Antibody Fv variants against Bifidobacterium Fe2+ transport system protein A

Target sequence: MDTTPPAGPGTATPTRGPRTLAGCRAGDTVIVDGIDLDERHRFRLMELGLRAGVVIRVVQRSGFGGRVVARGPERIALDGGTARAIRVRISDDTEETTR

Starting Fv, with heavy (H:) and light (L:) chains each numbered sequentially: VH: EVQLVESGGGLVQPGGSLRLSCAASGFTFSNYDMNWVRQAPGKGLEWVGEIEVESEGYTTHYAESVKGRFTISRDDSKNSLYLQMNSLKTEDTAVYYCARKPDVNLPHFEYWADKMPWGQGTTVTVSS VL: DIVMTQTPLSLSVTPGQPASISCKSSQSLLGWLGSAFLNWVLQKPGQSPQRLIYEASNRDSGVPDRFSGSGSGTDFTLKISRVEAEDVGVYYCMQELGDITFGQGTKLEIK

In silico complex, binder last:
């Protein structure tokens, strides 16, 4: 008998850290897990280098849940609605501190 | 009708503490990130800080001028937003507004068009 | 913090004449879709602030079309094509790329 109430993805799998980019803090390094936007906007993000499997660093947050992320030297400013649509997973290995 | 009503303002001495409340009605309070904004007498608007919804971990963010002294909290079961102000300074004298951010559940491109109502404010005077 | 600088700080306008308010940011406010993280807010005498313009150029619901916003990157302008008595108040630009900051405000009065 299933007594589990309806819940978002991953309820049966304990997860530490944010589920979307909107939950990330400045300084976090995360891996894009998926993008829950329509095809046109997903394609636009892919043109900017944001797609599943890409490692990004959160540089700063905005006052409306947005995030500025970095891929190497490039910075991309994302609004809160977009940030909530970008699923992430924690990068436990934030890469070597080697330069 | 969407309403935000601030309360808890008053006269307090420097170094004192005060707790402000913002009572929300007419919307599903738990869906909204919330802001505090203040306005010193005869001066412009200054953002104080924000608190995010439960799904974002209730994360708080503060203006540099209040970090370490002010704490924002919320109680979704009471539709209430709070601002705990400690170590008050005369420069904290202001009208304090709560302001609602857009609904976090709106589709991406409707988010920015959502209304952002403000309360009517509560006055804090920090004076010897 | 991102610094927002408004000019002028005070503006006195004959009814029916245009008005223009400039806002400059210390860094680009440009977002990923080419729109800017900039709002215009009006505080009428004795009232709480109300948003007029979002994403630099979009009017909020109920805002008259005599209000228009423009600009890109670091330079933004709010224009009122024909000022009316109800337009008096203090206008603020507000950025949301980072933690929210406001310009100093521009007080609009009727001459």

Nothing here is measured in a lab: the structures are predicted, and each effect is judged by a computed interface score.

The first variant has alanine in place of H:Glu52, which forms a salt bridge with target Arg67, and leucine in place of H:Phe109, which grazes His41 (unprefixed residues are always the target's). The pair is predicted to be very harmful. No reliable pose emerges, possibly because the salt bridge is gone, and the start remains the working design.

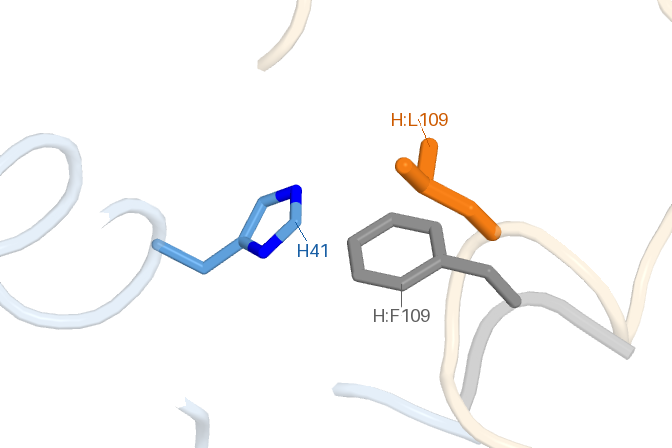
Leucine (orange) in place of H:Phe109 (gray), with target His41 (blue). Dashes in these pictures mark polar contacts in a single prediction; a bond that most other predictions lack is treated as absent in the text.

Next comes aspartate in place of L:Leu33, which rests against His41, with threonine in place of L:Glu96, which contacts Phe64 and makes a backbone hydrogen bond to Ser62. This is far superior by the score and becomes the working design. L:Asp33 makes a backbone hydrogen bond to Arg44, while L:Thr96 keeps Phe64 and bonds backbone to backbone with Gly63. L:Leu97 adds a backbone bond to Gln60, so CDR-L3 may fit that target strand better, though neither edit can be credited alone.

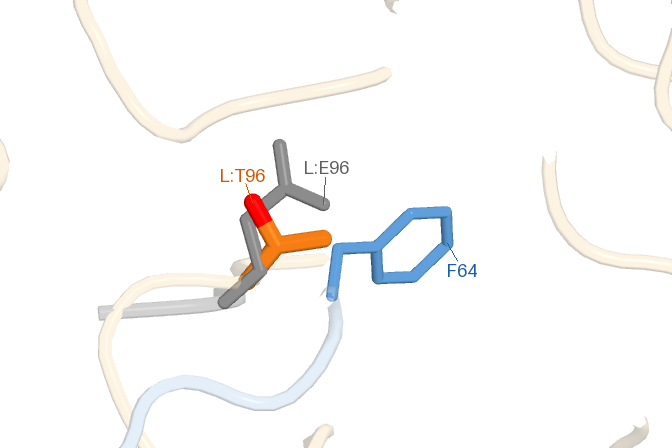
Threonine in place of L:Glu96, with target Phe64.

Isoleucine in place of H:Val104, alanine in place of H:Leu106 and aspartate in place of L:Met94 arrive together. The valine's backbone bonds to Arg84, the leucine brushes that arginine, and the methionine lies against Phe64. The result is far inferior by the score. H:Ile104 holds on to Arg84, but the other two lose steady contact. A charge replacing a hydrophobic neighbor of Phe64 is a plausible cause.

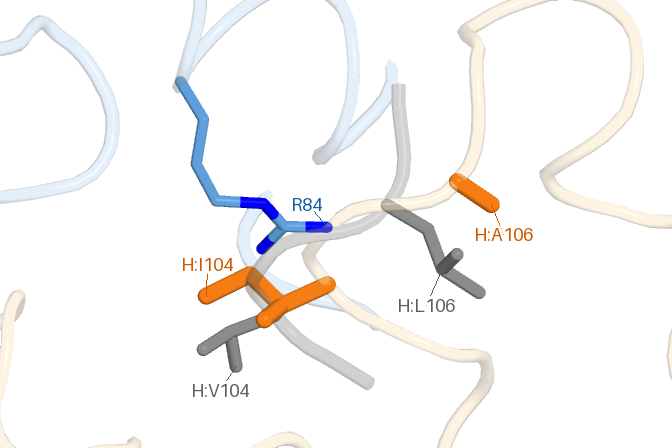
Isoleucine in place of H:Val104 and alanine in place of H:Leu106, with target Arg84.

Another variant puts serine in place of H:Phe109, now packed against His41, and valine in place of L:Gly31, which skims Ala77. It is predicted to be strongly harmful. The serine loses touch with the target, and the valine contacts Ala77 while L:Phe37 ceases to. The added bulk may disturb CDR-L1.

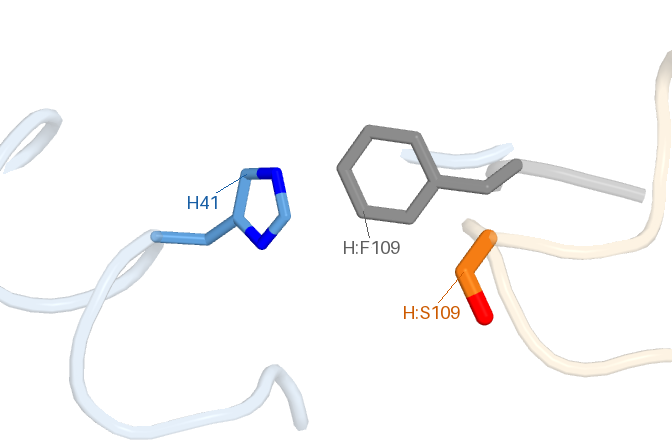
Serine in place of H:Phe109, with target His41.

Tyrosine in place of H:His108 is paired with serine in place of L:Gly98. The histidine hydrogen-bonds to Asp79 and Thr82, and the glycine pairs with the Gly63 backbone. By the score, this variant is inferior. The tyrosine contacts Leu37, His41, Asp79 and Thr82 without those hydrogen bonds, and the Gly63 bond passes to L:Asp99. Broader packing apparently does not repay the disturbed bonding.

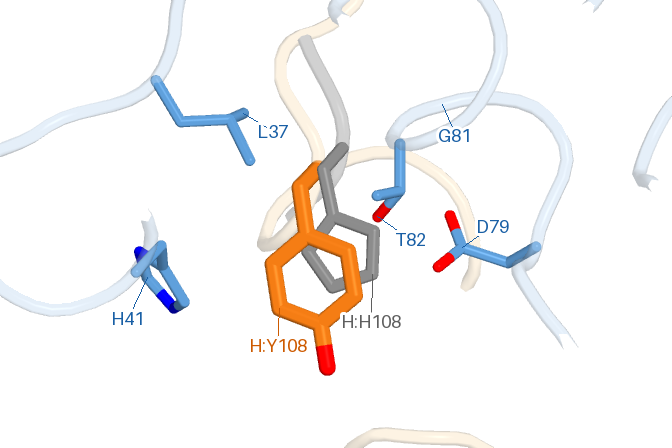
Tyrosine in place of H:His108, with target Leu37, His41, Asp79 and Thr82.

Now take serine in place of L:Trp32, tyrosine in place of L:Leu97 and glutamine in place of L:Asp99. The tryptophan nestles between helix residues His41, Arg44, Leu45 and Leu48 and strand residues Ala77 and Leu78. The leucine touches Gln60 and Val68, and the aspartate pairs with Arg61. The combination is predicted to be very harmful and gives no dependable pose. Serine cannot fill the space of an indole ring, which is the likeliest explanation.

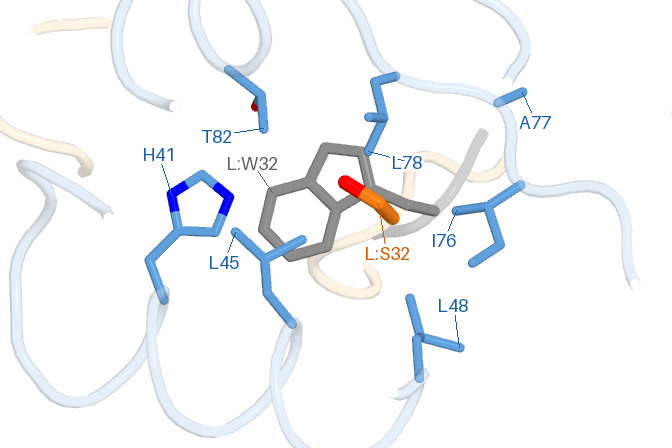
Serine in place of L:Trp32, with target His41, Leu45, Leu48 and Leu78.

Valine in place of L:Thr96 and serine in place of L:Gly98 alter residues that both bond to the Gly63 backbone. This variant is far inferior by the score, and its placement is uncertain. CDR-L3 may need the threonine's hydroxyl or the glycine's flexibility to hold its shape.

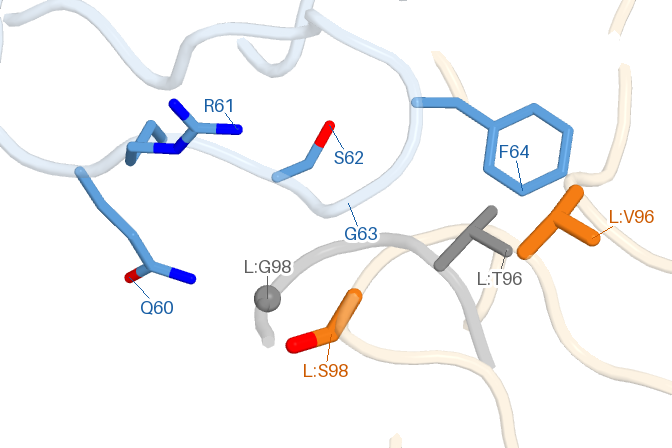
Serine in place of L:Gly98 and valine in place of L:Thr96, with target Gln60 through Phe64.

In the heavy chain, tyrosine goes in place of H:Asp33, which has no steady target contact, and asparagine in place of H:Trp112, which leans on Phe64. These edits are predicted to be helpful and join the working design. H:Tyr33 covers Phe64 and Gly65, H:Asn112 makes no lasting contact, and H:Glu50 gains a hydrogen bond to the Phe64 backbone. The tyrosine seems to take over the aromatic packing from CDR-H1.

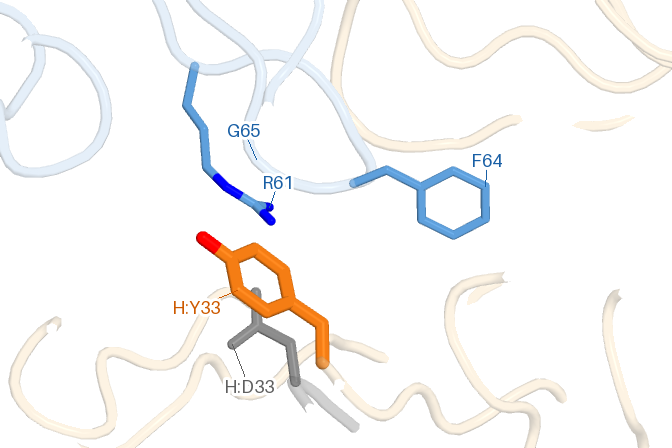
Tyrosine in place of H:Asp33, with target Arg61, Phe64 and Gly65.

Arginine in place of H:Lys101, a Phe64 contact, comes with phenylalanine in place of H:Leu106, which lightly touches Asp79, Gly81 and Arg84. The pair is inferior by the score. The arginine keeps Phe64 and adds a hydrogen bond to its backbone, while the phenylalanine only grazes Gly81. These contacts do not explain the drop.

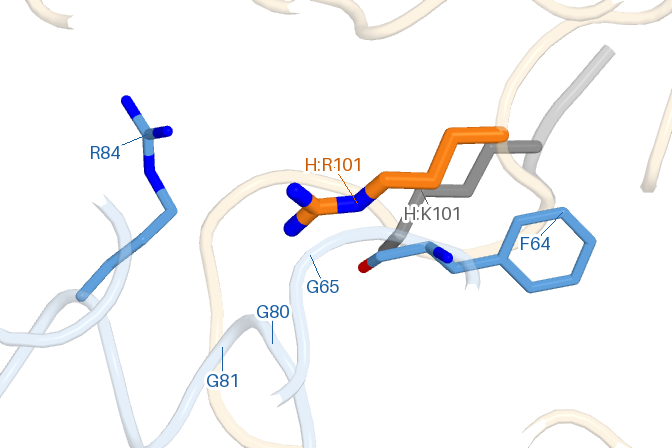
Arginine in place of H:Lys101, with target Phe64, Gly65 and Arg84.

The following variant has lysine in place of H:His108, which contacts Asp79, and asparagine in place of L:Leu97, whose backbone bonds to Gln60 and Ser62. It is predicted to be markedly harmful. Although the lysine forms a salt bridge with Asp79, the Ser62 bond disappears, as does the bond from L:Asp33 to Arg44. Small shifts in the light-chain loops may outweigh the new charge pair.

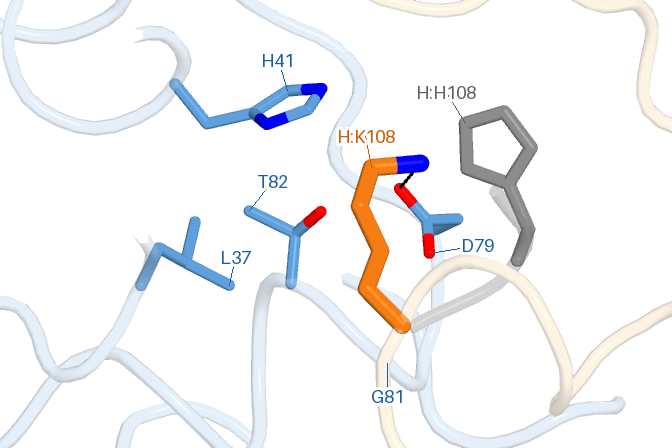
Lysine in place of H:His108, with target Leu37, Asp79 and Gly81 and the old binder laid onto the new pose.

Methionine in place of H:Glu50 accompanies leucine in place of L:Trp32. The glutamate engages Arg61 and Phe64, and the tryptophan fills its site between helix and strand. By the score the variant is far inferior, with no trustworthy pose. Methionine cannot form the Arg61 salt bridge and leucine is much smaller than tryptophan, so either could be responsible.

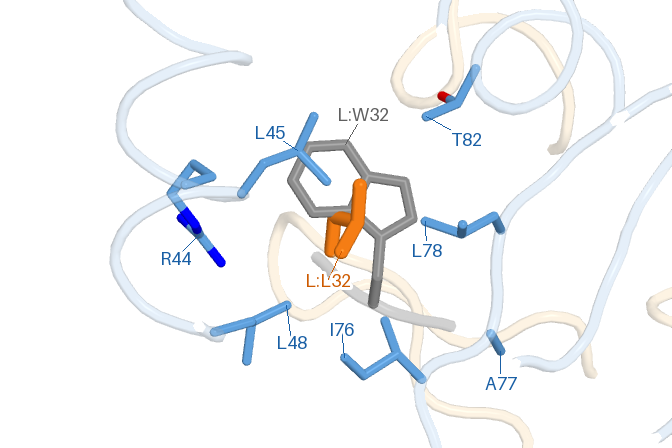
Leucine in place of L:Trp32, with target Arg44, Leu45, Leu48 and Leu78.

Consider glutamate in place of H:Phe109, which sits against Leu37 and His41, and leucine in place of L:Ile100, which contacts Gly63 and Phe64. This is predicted to be harmful. The glutamate hydrogen-bonds to His41 and the leucine keeps the same partners, but H:Tyr33 leaves Phe64 and L:Asp33 approaches the like-charged Asp79. The cost may lie in these indirect changes.

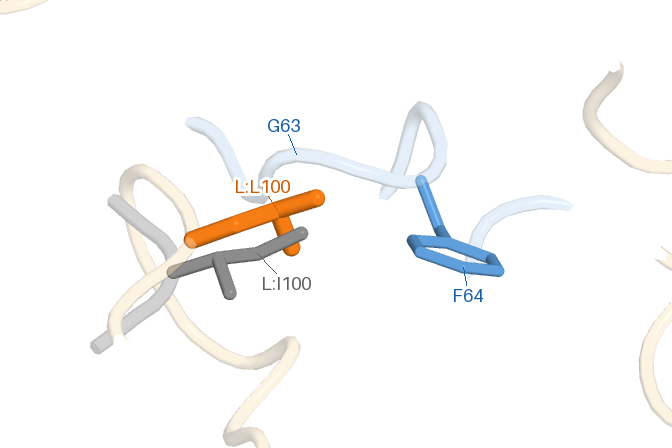
Leucine in place of L:Ile100, with target Gly63 and Phe64.

Asparagine in place of H:His108, arginine in place of L:Phe37 and isoleucine in place of L:Thr96 are tried together. The histidine touches Asp79, the phenylalanine spans Ala77 to Asp79, and the threonine meets Gly63 and Phe64. The set is far inferior by the score. Without a reliable pose the cause is unclear, though replacing a packed ring with a charge is one suspect.

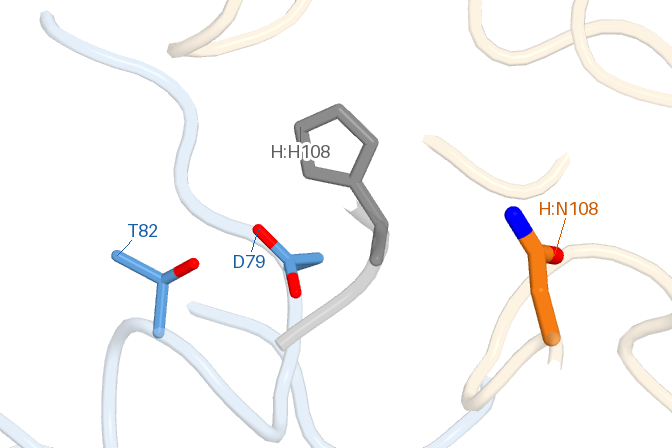
Asparagine in place of H:His108, laid onto the earlier design's pose, with target Asp79 and Thr82.

Tryptophan in place of H:Glu56, which brushes Ala22 and Arg84, is combined with threonine in place of L:Leu97, the partner of Gln60 and Ser62. The edits are predicted to be very harmful, leaving the binder's position unresolved. The large ring may not fit, or the beta-branched threonine may distort CDR-L3.

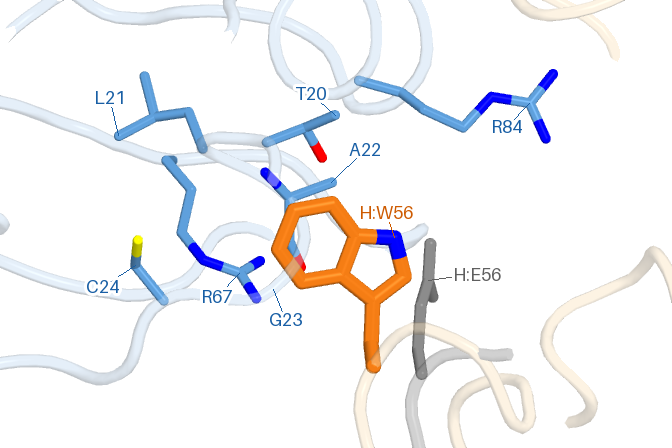
Tryptophan in place of H:Glu56, laid onto the earlier design's pose, with target Ala22, Arg67 and Arg84.

Then comes aspartate in place of H:Glu56, glycine in place of H:Lys101 and proline in place of H:Phe109. The glutamate just reaches Ala22 and Arg84, the lysine contacts Phe64, and the phenylalanine contacts Leu37 and His41. This variant is superior by the score and becomes the working design. H:Asp56 forms a salt bridge with Arg84, which also gains a hydrogen bond from H:Tyr33, while the glycine and proline make only glancing contact. Better engagement of Arg84 may outweigh the lost packing.

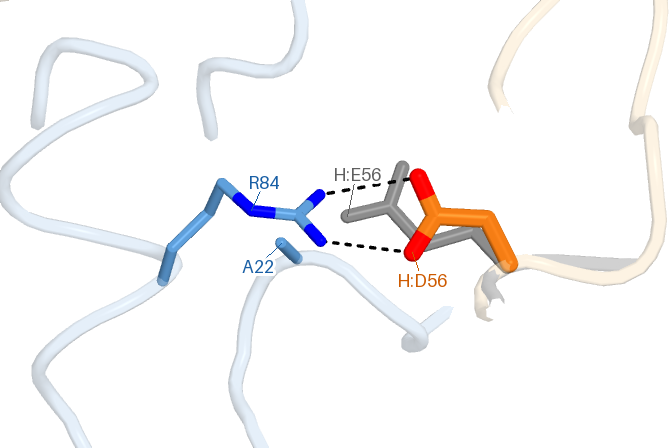
Aspartate in place of H:Glu56, with target Ala22 and Arg84.

Leucine in place of H:Pro102 is tried with threonine in place of H:Tyr111 and lysine in place of L:Phe37. The proline rests on Phe64, the tyrosine bonds to the Phe64 backbone and covers Gly80 and Gly81, and the phenylalanine lies along Ala77 to Asp79. The set is predicted to be strongly harmful. The pose shifts: the leucine meets Gly80, the threonine and lysine hardly reach the target, and H:Glu50 and H:His61 lose their bonds to Arg61. Removing both aromatic rings probably unseats the binder.

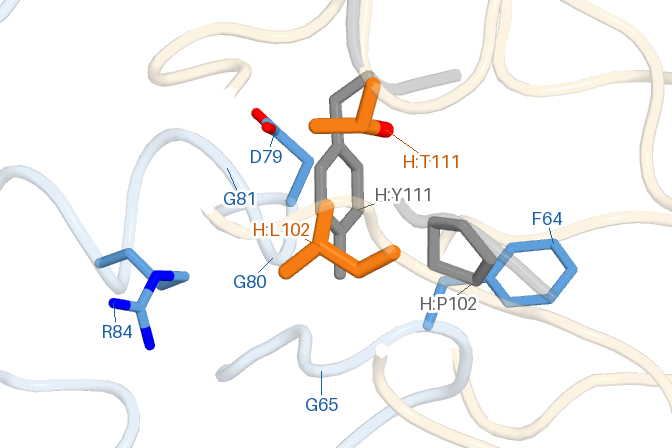
Threonine in place of H:Tyr111 and leucine in place of H:Pro102, with target Phe64, Gly80 and Gly81.

The best design overall carries H:Tyr33, H:Asp56, H:Gly101, H:Pro109, H:Asn112, L:Asp33 and L:Thr96. It is far superior to the start by the score, and its interface is predicted with confidence.

Its sequence: VH: EVQLVESGGGLVQPGGSLRLSCAASGFTFSNYYMNWVRQAPGKGLEWVGEIEVESDGYTTHYAESVKGRFTISRDDSKNSLYLQMNSLKTEDTAVYYCARGPDVNLPHPEYNADKMPWGQGTTVTVSS VL: DIVMTQTPLSLSVTPGQPASISCKSSQSLLGWDGSAFLNWVLQKPGQSPQRLIYEASNRDSGVPDRFSGSGSGTDFTLKISRVEAEDVGVYYCMQTLGDITFGQGTKLEIK

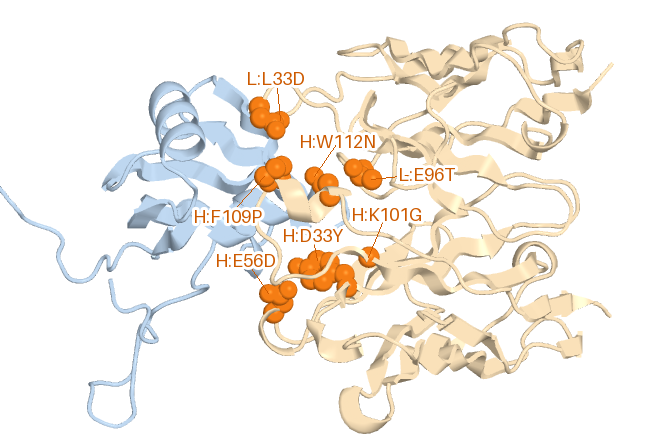
The whole final complex, with the target pale blue, the binder pale orange and side chains that differ from the start as orange spheres.

The predictions favor a binder built around two hydrophobic sites. One takes tryptophan at L:32, between the target's Leu45 helix and Leu78 strand, with phenylalanine at L:37 alongside. The other is target Phe64, surrounded by the aromatic or nonpolar side chains of H:Tyr33, H:Pro102, H:Met116, L:Met94 and L:Ile100, with H:Tyr111 bonding to its backbone.

Around these sites, they favor L:Thr96, L:Leu97 and L:Gly98 for backbone bonding to the Gln60 to Gly63 strand, and histidine at H:108 for Asp79 and Thr82. Acidic side chains suit the target's arginines: H:Glu50 and L:Asp99 for Arg61, and H:Asp56 for Arg84.

They disfavor shrinking L:Trp32, putting charges at L:37 or L:94, replacing H:His108 and altering that CDR-L3 stretch, even when new contacts appear. Because every variant combines edits, these preferences for individual positions remain inferences.